User: The target is the BspA family leucine-rich repeat surface protein from Mycoplasma capricolum.

Target sequence: MSNWNTSKVTNMSSMFYDAKLFNKNISKWDISHVTNISKMFWGASSFDQDLSKWNTTSVINFASFSDNQNKNFN

Starting antibody Fv, numbered sequentially along each chain: VH: EVQLQQSGPELVKPGASVKISCKASGYTSDLDFMNWVKQSHGKSLEWIGDIFIYSDKTSYNQKFKARATLTVDKSSSTAYMELRSLTSEDSAVYYCVKEGSEIKPGNPGFVWGTGTTVTVSS VL: DIVMTQSPASLAVSLGQRATISCRASKSLSMLGLNNLHWYQQKPGQPPKLLIYLASRLQSGVPVRFSGSGSGTDFTLNIHPVEEEDVATYYCQHMLRLPWTFGSGTKLEIK

Modelled complex:
């Protein structure tokens, strides 16, 4: 999963919605072409990875991305 | 082009329930969310809850959680909001708001329904 | 819940002048370099119409005289020049987390 080629992905909406056990290191994913990350981690209560290096410049829909106040989303 | 047509106005008595429909036409996806929003006359808007169309999973504003139920009928592309134990404070316009429609620069993919007026007579 | 404080509650502006509406959030709306703040226009009898998304991005079909700025907790909607058709109530809203909350609104009038 961490080695996946995401460079052509445009929609990650709800990808880990309610994925209570998911905590893989996806910090290296290329999201530079992703437009939709709405609810991607809503209900992903175990997720605790640093996404601060993600390139979010193409993101258009960012609604309710996560339901926890994880500082790693800075 | 997605459009959301809501059911017509409702006049109900205190203590009753109301069920509002929101029918989507045009392109829709199972990966979309349907949201519901309340607006009391001359006041701001309050988010009631949402439903994930794929799984029927719901989230509710705690203010409404005990009295509201969101459902969807995928075969007819129709979402429903039921609100129980109505009081005069529930008199408002209710909107459905779909997210996840076609998303591109200048269009974040939110579509508002036509609105349904609910009047709770005391 | 994130509290959205909007000011002023009402505003009267001469045609062709600038209207400035402020919105303050009780918690930062910034995450991953994005500000999850939106502006709506609402005329009587109509659903709200999105003007600005993600603090500063213009919805298609909205005139460029509408602009948004700000980050974190403090945001501004500017209308310049104000035109007759801009008479409406304006709301800010966040979508950072559930529940989504709205400002109390600013009614714009022409004086």
């Amino acid at each position: 999963m961490s080695n996946w080629n995401t460079s052509k992905v445009t929609n990650m909406s709800s990808m880990f919605y309610d994925a209570k056990l998911f905590n893989k290191n996806i910090s290296k994913w290329d999201i530079s072409h992703v437009t939709n990350i709405s609810k991607m981690f809503w209900g992903a209560s175990s997720f605790d990875q640093d996404l601060s290096k993600w390139n979010t410049t193409s993101v258009i829909n960012f609604a309710s991305f996560s339901d926890n106040q994880n500082k790693n989303f800075n | 082009e997605v459009q959301l047509q809501q059911s017509g106005p409702e006049l109900v008595k205190p203590g009753a329930s109301v069920k509002i429909s929101c029918k989507a036409s045009g392109y829709t996806s199972d990966l979309d969310f349907m949201n519901w929003v309340k607006q009391s006359h001359g006041k701001s808007l309050e988010w009631i809850g949402d439903i994930f169309i794929y799984s029927d999973k719901t989230s509710y504003n705690q203010k409404f959680k005990a009295r509201a139920t969101l459902t969807v009928d995928k075969s007819s592309s129709t979402a429903y909001m039921e609100l129980r134990s109505l009081t005069s404070e529930d008199s408002a316009v209710y909107y459905c708001v779909k997210e996840g429609s076609e998303i591109k620069p200048g269009n974040p993919g939110f579509v508002w329904g036509t609105g349904t007026t609910v009047t709770v007579s005391s | 819940d994130i509290v959205m404080t909007q000011s002023p509650a009402s505003l009267a502006v001469s045609l062709g002048q600038r209207a400035t509406i402020s919105c303050r959030a009780s918690k930062s709306l910034s995450m991953l370099g994005l500000n999850n703040l939106h502006w709506y226009q609402q005329k009587p009898g109509q659903p709200p119409k999105l003007l600005i998304y993600l603090a500063s991005r213009l919805q298609s079909g909205v005139p460029v005289r509408f602009s948004g700025s700000g980050s974190g907790t403090d945001f501004t909607l500017n209308i310049h020049p104000v035109e007759e058709e801009d008479v409406a109530t304006y709301y800010c809203q966040h979508m950072l987390r559930l529940p989504w909350t709205f400002g109390s609104g600013t009614k714009l009038e022409i004086k």

Advisor: All structures and outcomes here come from computed predictions, with no measured affinities behind them.

User: What does heavy-chain N107->V/light-chain K27->N do?

Advisor: Predicted affinity is essentially unchanged, so the parent sequence stays. Heavy-chain 107 only grazes target I60 with either side chain, and light-chain 27 gives up a marginal contact with target Q69. Both seem peripheral.

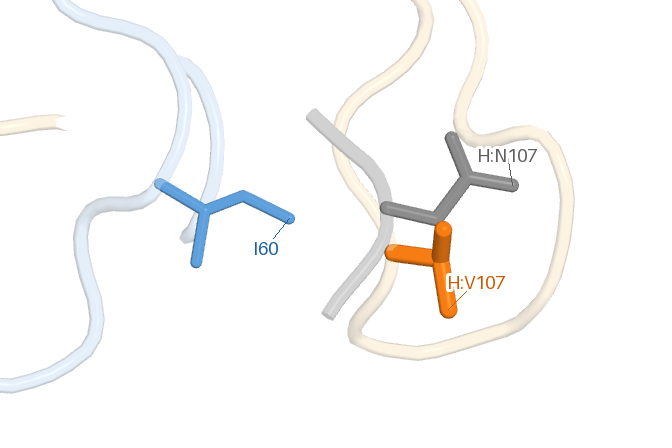
Heavy-chain N107->V beside target I60, with the old side chain gray, the new one orange and target residues blue. Here and below, any dashes link polar atoms that lie close in one sampled model; only those that persist from model to model count as bonds in the text.

User: And light-chain R97->E/L98->Y?

Advisor: This variant is superior by the score and becomes the parent sequence. Light-chain E97 lies against target W42, as arginine did. The larger light-chain Y98 keeps leucine's contacts with target W42 and S64 and also reaches K39, though heavy-chain D50 loses its salt bridge to that lysine. Aromatic packing or the charge reversal could help, but their effects are not separated.

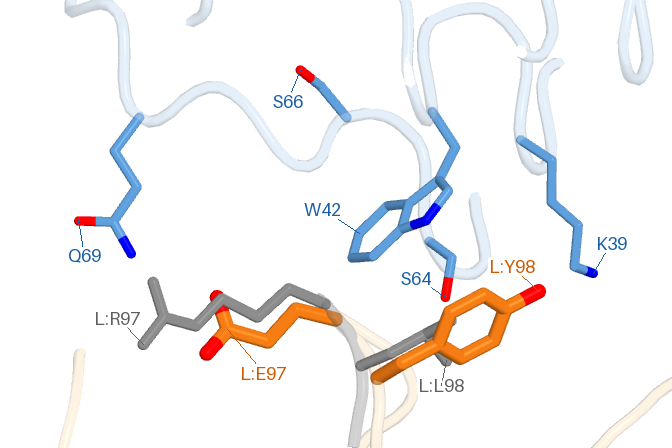
Light-chain R97->E/L98->Y with target K39, W42, S64, S66 and Q69.

User: What about light-chain L54->N/Y98->G?

Advisor: The modelled interaction holds about level, and neither mutation is kept. Light-chain N54 trades packing on target I60 and F62 for a hydrogen bond to the I60 backbone, while glycine at 98 gives up nearly all the ring's contacts. New heavy-chain bonds, from D50 to target K39 and from S101 to target N11 and N36, may compensate.

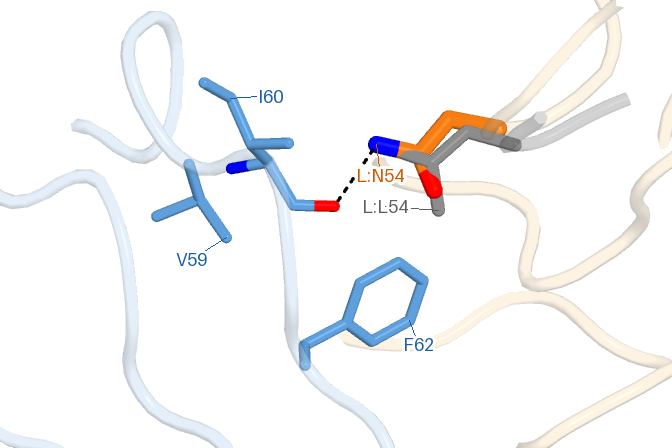
Light-chain L54->N with target V59, I60 and F62.

User: How does light-chain L34->F/M95->D fare?

Advisor: It is expected to be a weaker binder. Light-chain F34 adds target T56 to leucine's contacts with V59 and F62, but neighboring light-chain L32 loses its packing and hydrogen bond there. Light-chain D95 keeps the backbone bond to target S64 while placing a charge against A63. Either crowding or that charge could be responsible.

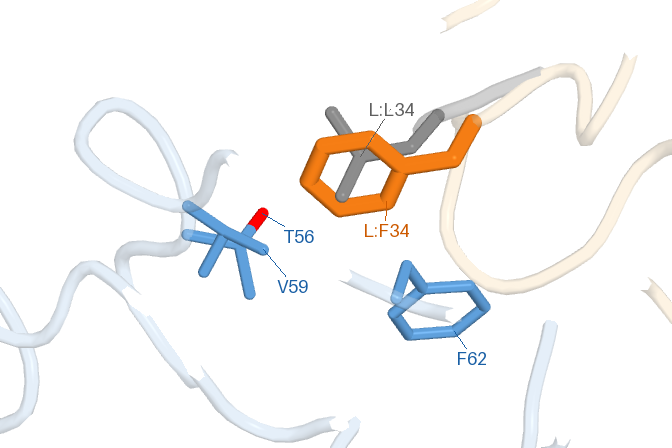
Light-chain L34->F with target T56, V59 and F62.

User: Next, heavy-chain F52->V/light-chain L34->D?

Advisor: Predicted affinity is far lower, and no reliable bound arrangement emerges. In the parent sequence, heavy-chain F52 rests on target S14 and Y17, and light-chain L34 on target V59 and F62. Shrinking one and charging the other plausibly undermines two patches at once.

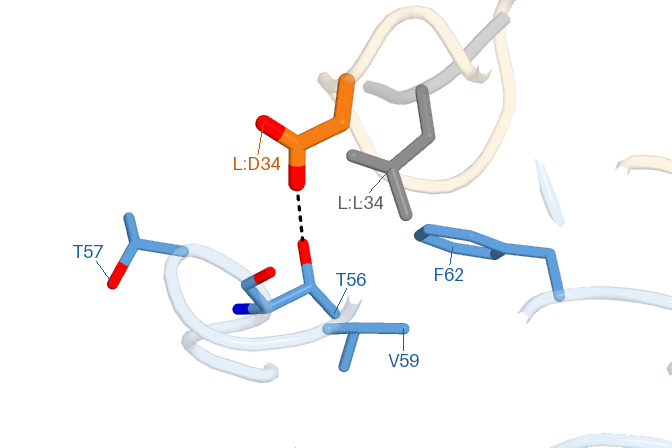
Light-chain L34->D with target T56, T57, V59 and F62.

User: What happens with heavy-chain E99->F/light-chain R57->S?

Advisor: The modelled interaction gets weaker. Heavy-chain E99 forms a salt bridge with target K39 and a hydrogen bond with N61, whereas phenylalanine manages only a backbone bond to N61. Light-chain S57 also lacks arginine's hydrogen bond to the target V59 backbone, probably being too short.

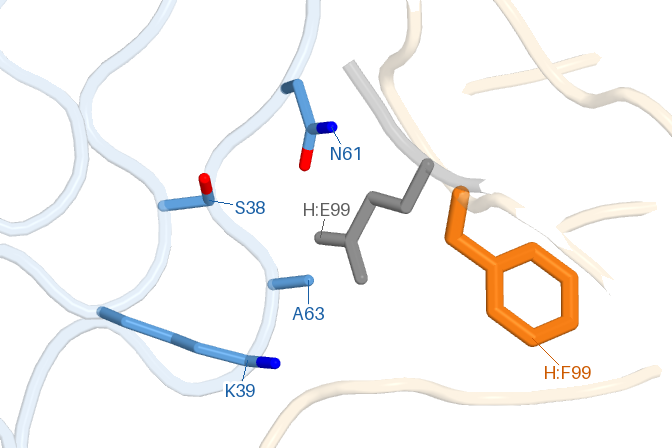
Heavy-chain E99->F with target S38, K39, N61 and A63.

User: And heavy-chain F33->L/light-chain L34->R?

Advisor: The score hardly moves, so the parent sequence stands. Heavy-chain L33 still packs against target K39. Light-chain R34 loses target V59 but keeps F62 and hydrogen-bonds to the T56 backbone, while light-chain L32 loses its own bond to T56. Arginine's long hydrocarbon stem may partly stand in for leucine.

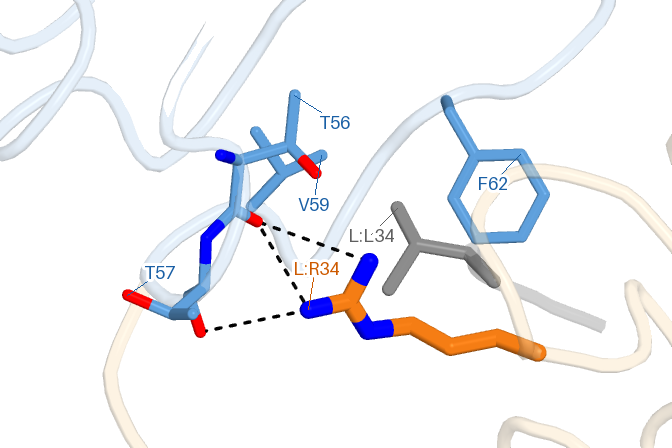
Light-chain L34->R with target T56, T57, V59 and F62.

User: What about light-chain L54->P/Y98->F?

Advisor: Predicted affinity stays about the same, and neither is adopted. Light-chain P54 retains target F62 but loses I60. Light-chain F98 touches target K39, W42 and S64 just as tyrosine does, suggesting that the hydroxyl is dispensable in this setting.

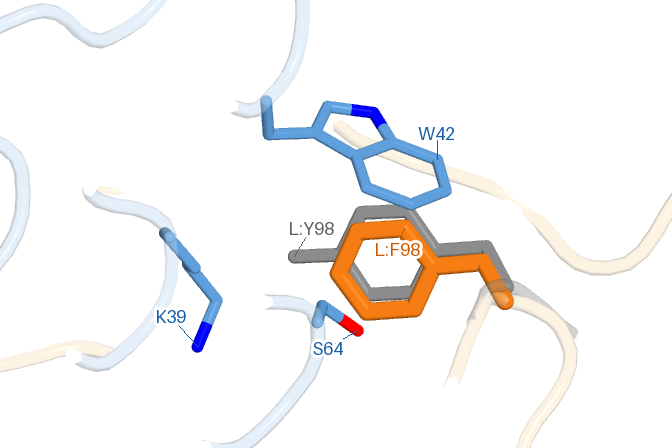
Light-chain Y98->F with target K39, W42 and S64.

User: How about light-chain L34->V/E97->N?

Advisor: This pair is predicted to destabilize the complex. The shorter light-chain V34 reaches target F62 but no longer V59. Light-chain N97 stays against target W42 without glutamate's charge. Lost packing, lost charge or both could account for the decline.

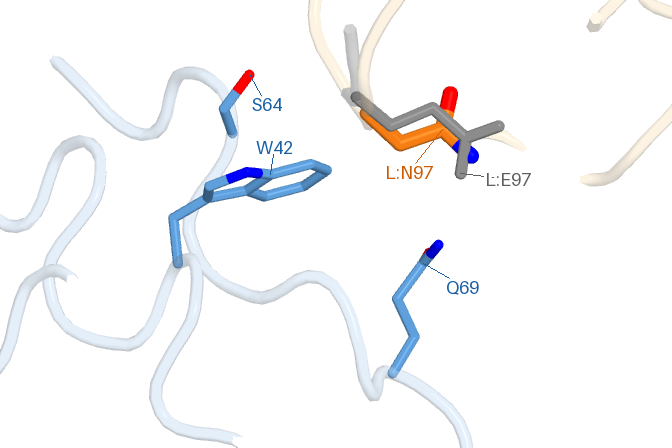
Light-chain E97->N with target W42, S64 and Q69.

User: What does heavy-chain E99->S/light-chain R57->W give?

Advisor: The variant is inferior by the score. Neither new residue holds a lasting contact, so the heavy-chain bonds from 99 to target K39 and N61 disappear, along with the light-chain bond from 57 to target V59. Heavy-chain D50 pairs with target K39, as it did in the earlier variant at these positions, but apparently cannot make up the loss.

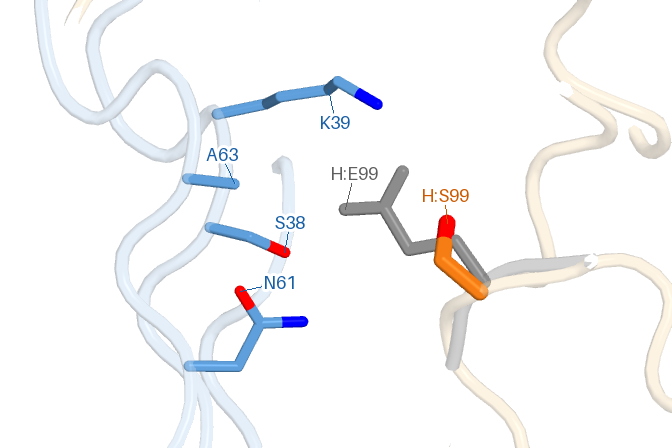
Heavy-chain E99->S with target S38, K39, N61 and A63.

User: And heavy-chain D50->E/light-chain N36->Y?

Advisor: Predicted affinity is lower. The longer heavy-chain E50 gains a salt bridge to target K39. Light-chain Y36 spreads over target N61, F62 and A63 and hydrogen-bonds to N61, but forfeits asparagine's bond to the F62 backbone. Heavy-chain P105 and F110 lose their packing on target I60 and N61, so the ring may be crowding that loop.

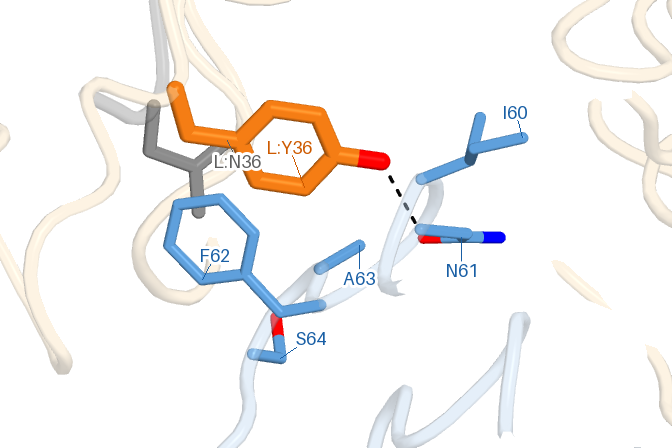
Light-chain N36->Y with target I60, N61, F62, A63 and S64.

User: What about light-chain M95->V/L96->F?

Advisor: The modelled interaction gets stronger, and this becomes the parent sequence. Light-chain V95 preserves the packing on target A63 and the backbone bond to S64, while light-chain F96, like leucine, only brushes the target. These contacts do not explain the gain. It may be indirect, since heavy-chain S101 now bonds to target N11 and N36, although those bonds also appear in variants with no improvement.

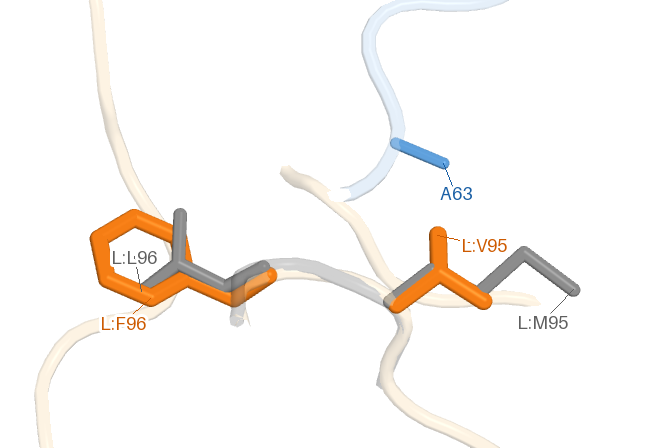
Light-chain M95->V/L96->F beside target A63.

User: How does light-chain E97->D/Y98->F do?

Advisor: It is expected to be a much weaker binder. Both light-chain residues still touch target W42, and F98 keeps S64 and adds K39, so the contacts offer no clear cause. Phenylalanine was tolerated earlier, which casts suspicion on the shorter aspartate, but the surrounding sequence differs.

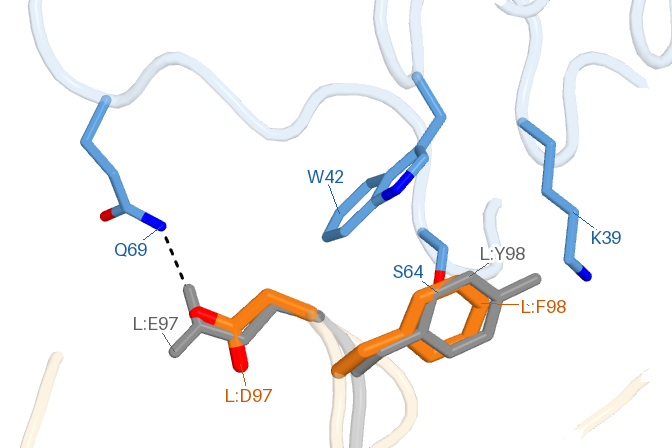
Light-chain E97->D/Y98->F with target K39, W42, S64 and Q69.

User: And heavy-chain P108->S/light-chain Y98->L?

Advisor: The score ranks it as inferior. Light-chain L98 keeps target W42 but loses S64. Heavy-chain 108 only skims target I60 either way, yet heavy-chain I103 and P105 lose packing on target T35 and I60, respectively. Removing proline may loosen that loop. Since glycine at light-chain 98 was tolerated in another pairing, the missing ring cannot simply take the blame.

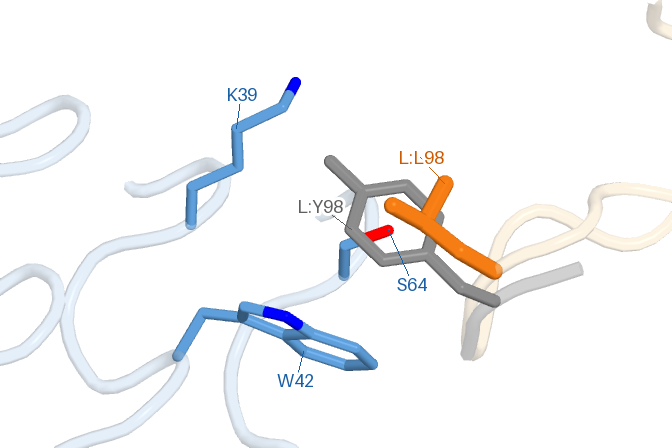
Light-chain Y98->L with target K39, W42 and S64.

User: What does heavy-chain I103->P do?

Advisor: It is predicted to stabilize the complex and is carried forward. Heavy-chain P103 keeps isoleucine's contacts with target T35, N36 and I60 but drops N61, while light-chain F96 now packs on target Q69. This lone mutation earns the credit, perhaps because proline holds the loop in a suitable shape.

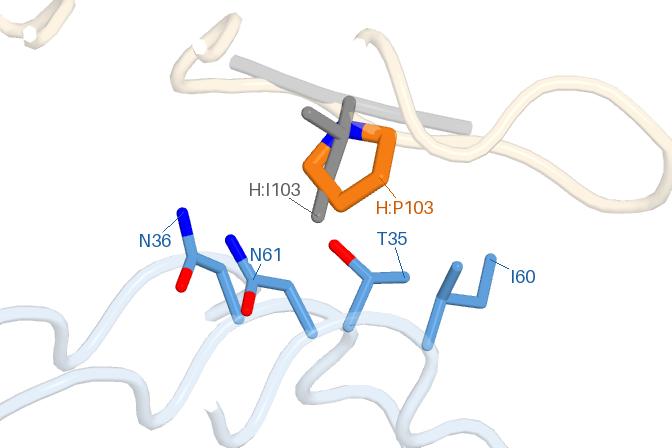
Heavy-chain I103->P with target T35, N36, I60 and N61.

User: Which design is best overall, and what does this target want?

Advisor: The best combines heavy-chain I103->P with light-chain M95->V/L96->F/R97->E/L98->Y. It is far superior to the start by the score, with a confidently predicted interface.

Final sequence: VH: EVQLQQSGPELVKPGASVKISCKASGYTSDLDFMNWVKQSHGKSLEWIGDIFIYSDKTSYNQKFKARATLTVDKSSSTAYMELRSLTSEDSAVYYCVKEGSEPKPGNPGFVWGTGTTVTVSS VL: DIVMTQSPASLAVSLGQRATISCRASKSLSMLGLNNLHWYQQKPGQPPKLLIYLASRLQSGVPVRFSGSGSGTDFTLNIHPVEEEDVATYYCQHVFEYPWTFGSGTKLEIK

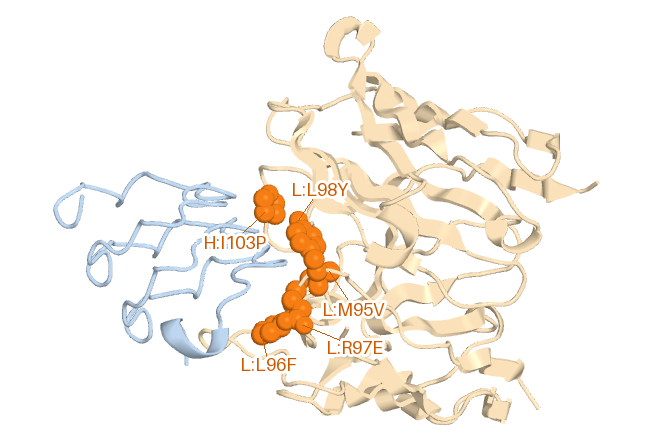
The whole final complex, with the target pale blue, the binder pale orange and side chains that differ from the start as orange spheres.

The predictions favor hydrophobic cover for the target stretch from V59 to F65, supplied by light-chain M31, L32, L34, Y53, L54 and V95 and heavy-chain P103 and P105. Polar partners complement it: light-chain R57 and N36 bond to the backbone of target V59 and F62, and light-chain W100 to target S64. Target K39 pairs with acidic heavy-chain E99, and target D18 with basic heavy-chain K57. Against target W42, the favored light-chain pair is E97 with Y98.

Most evidence comes from paired mutations, so single-position advice is tentative. The predictions disfavor aspartate, valine or phenylalanine at light-chain 34, a bulky ring at light-chain 36, aspartate at light-chain 95, shortening light-chain E97, and replacing heavy-chain E99 together with light-chain R57. They favor preserving this mix of packing and polar bonds over merely adding another salt bridge to target K39.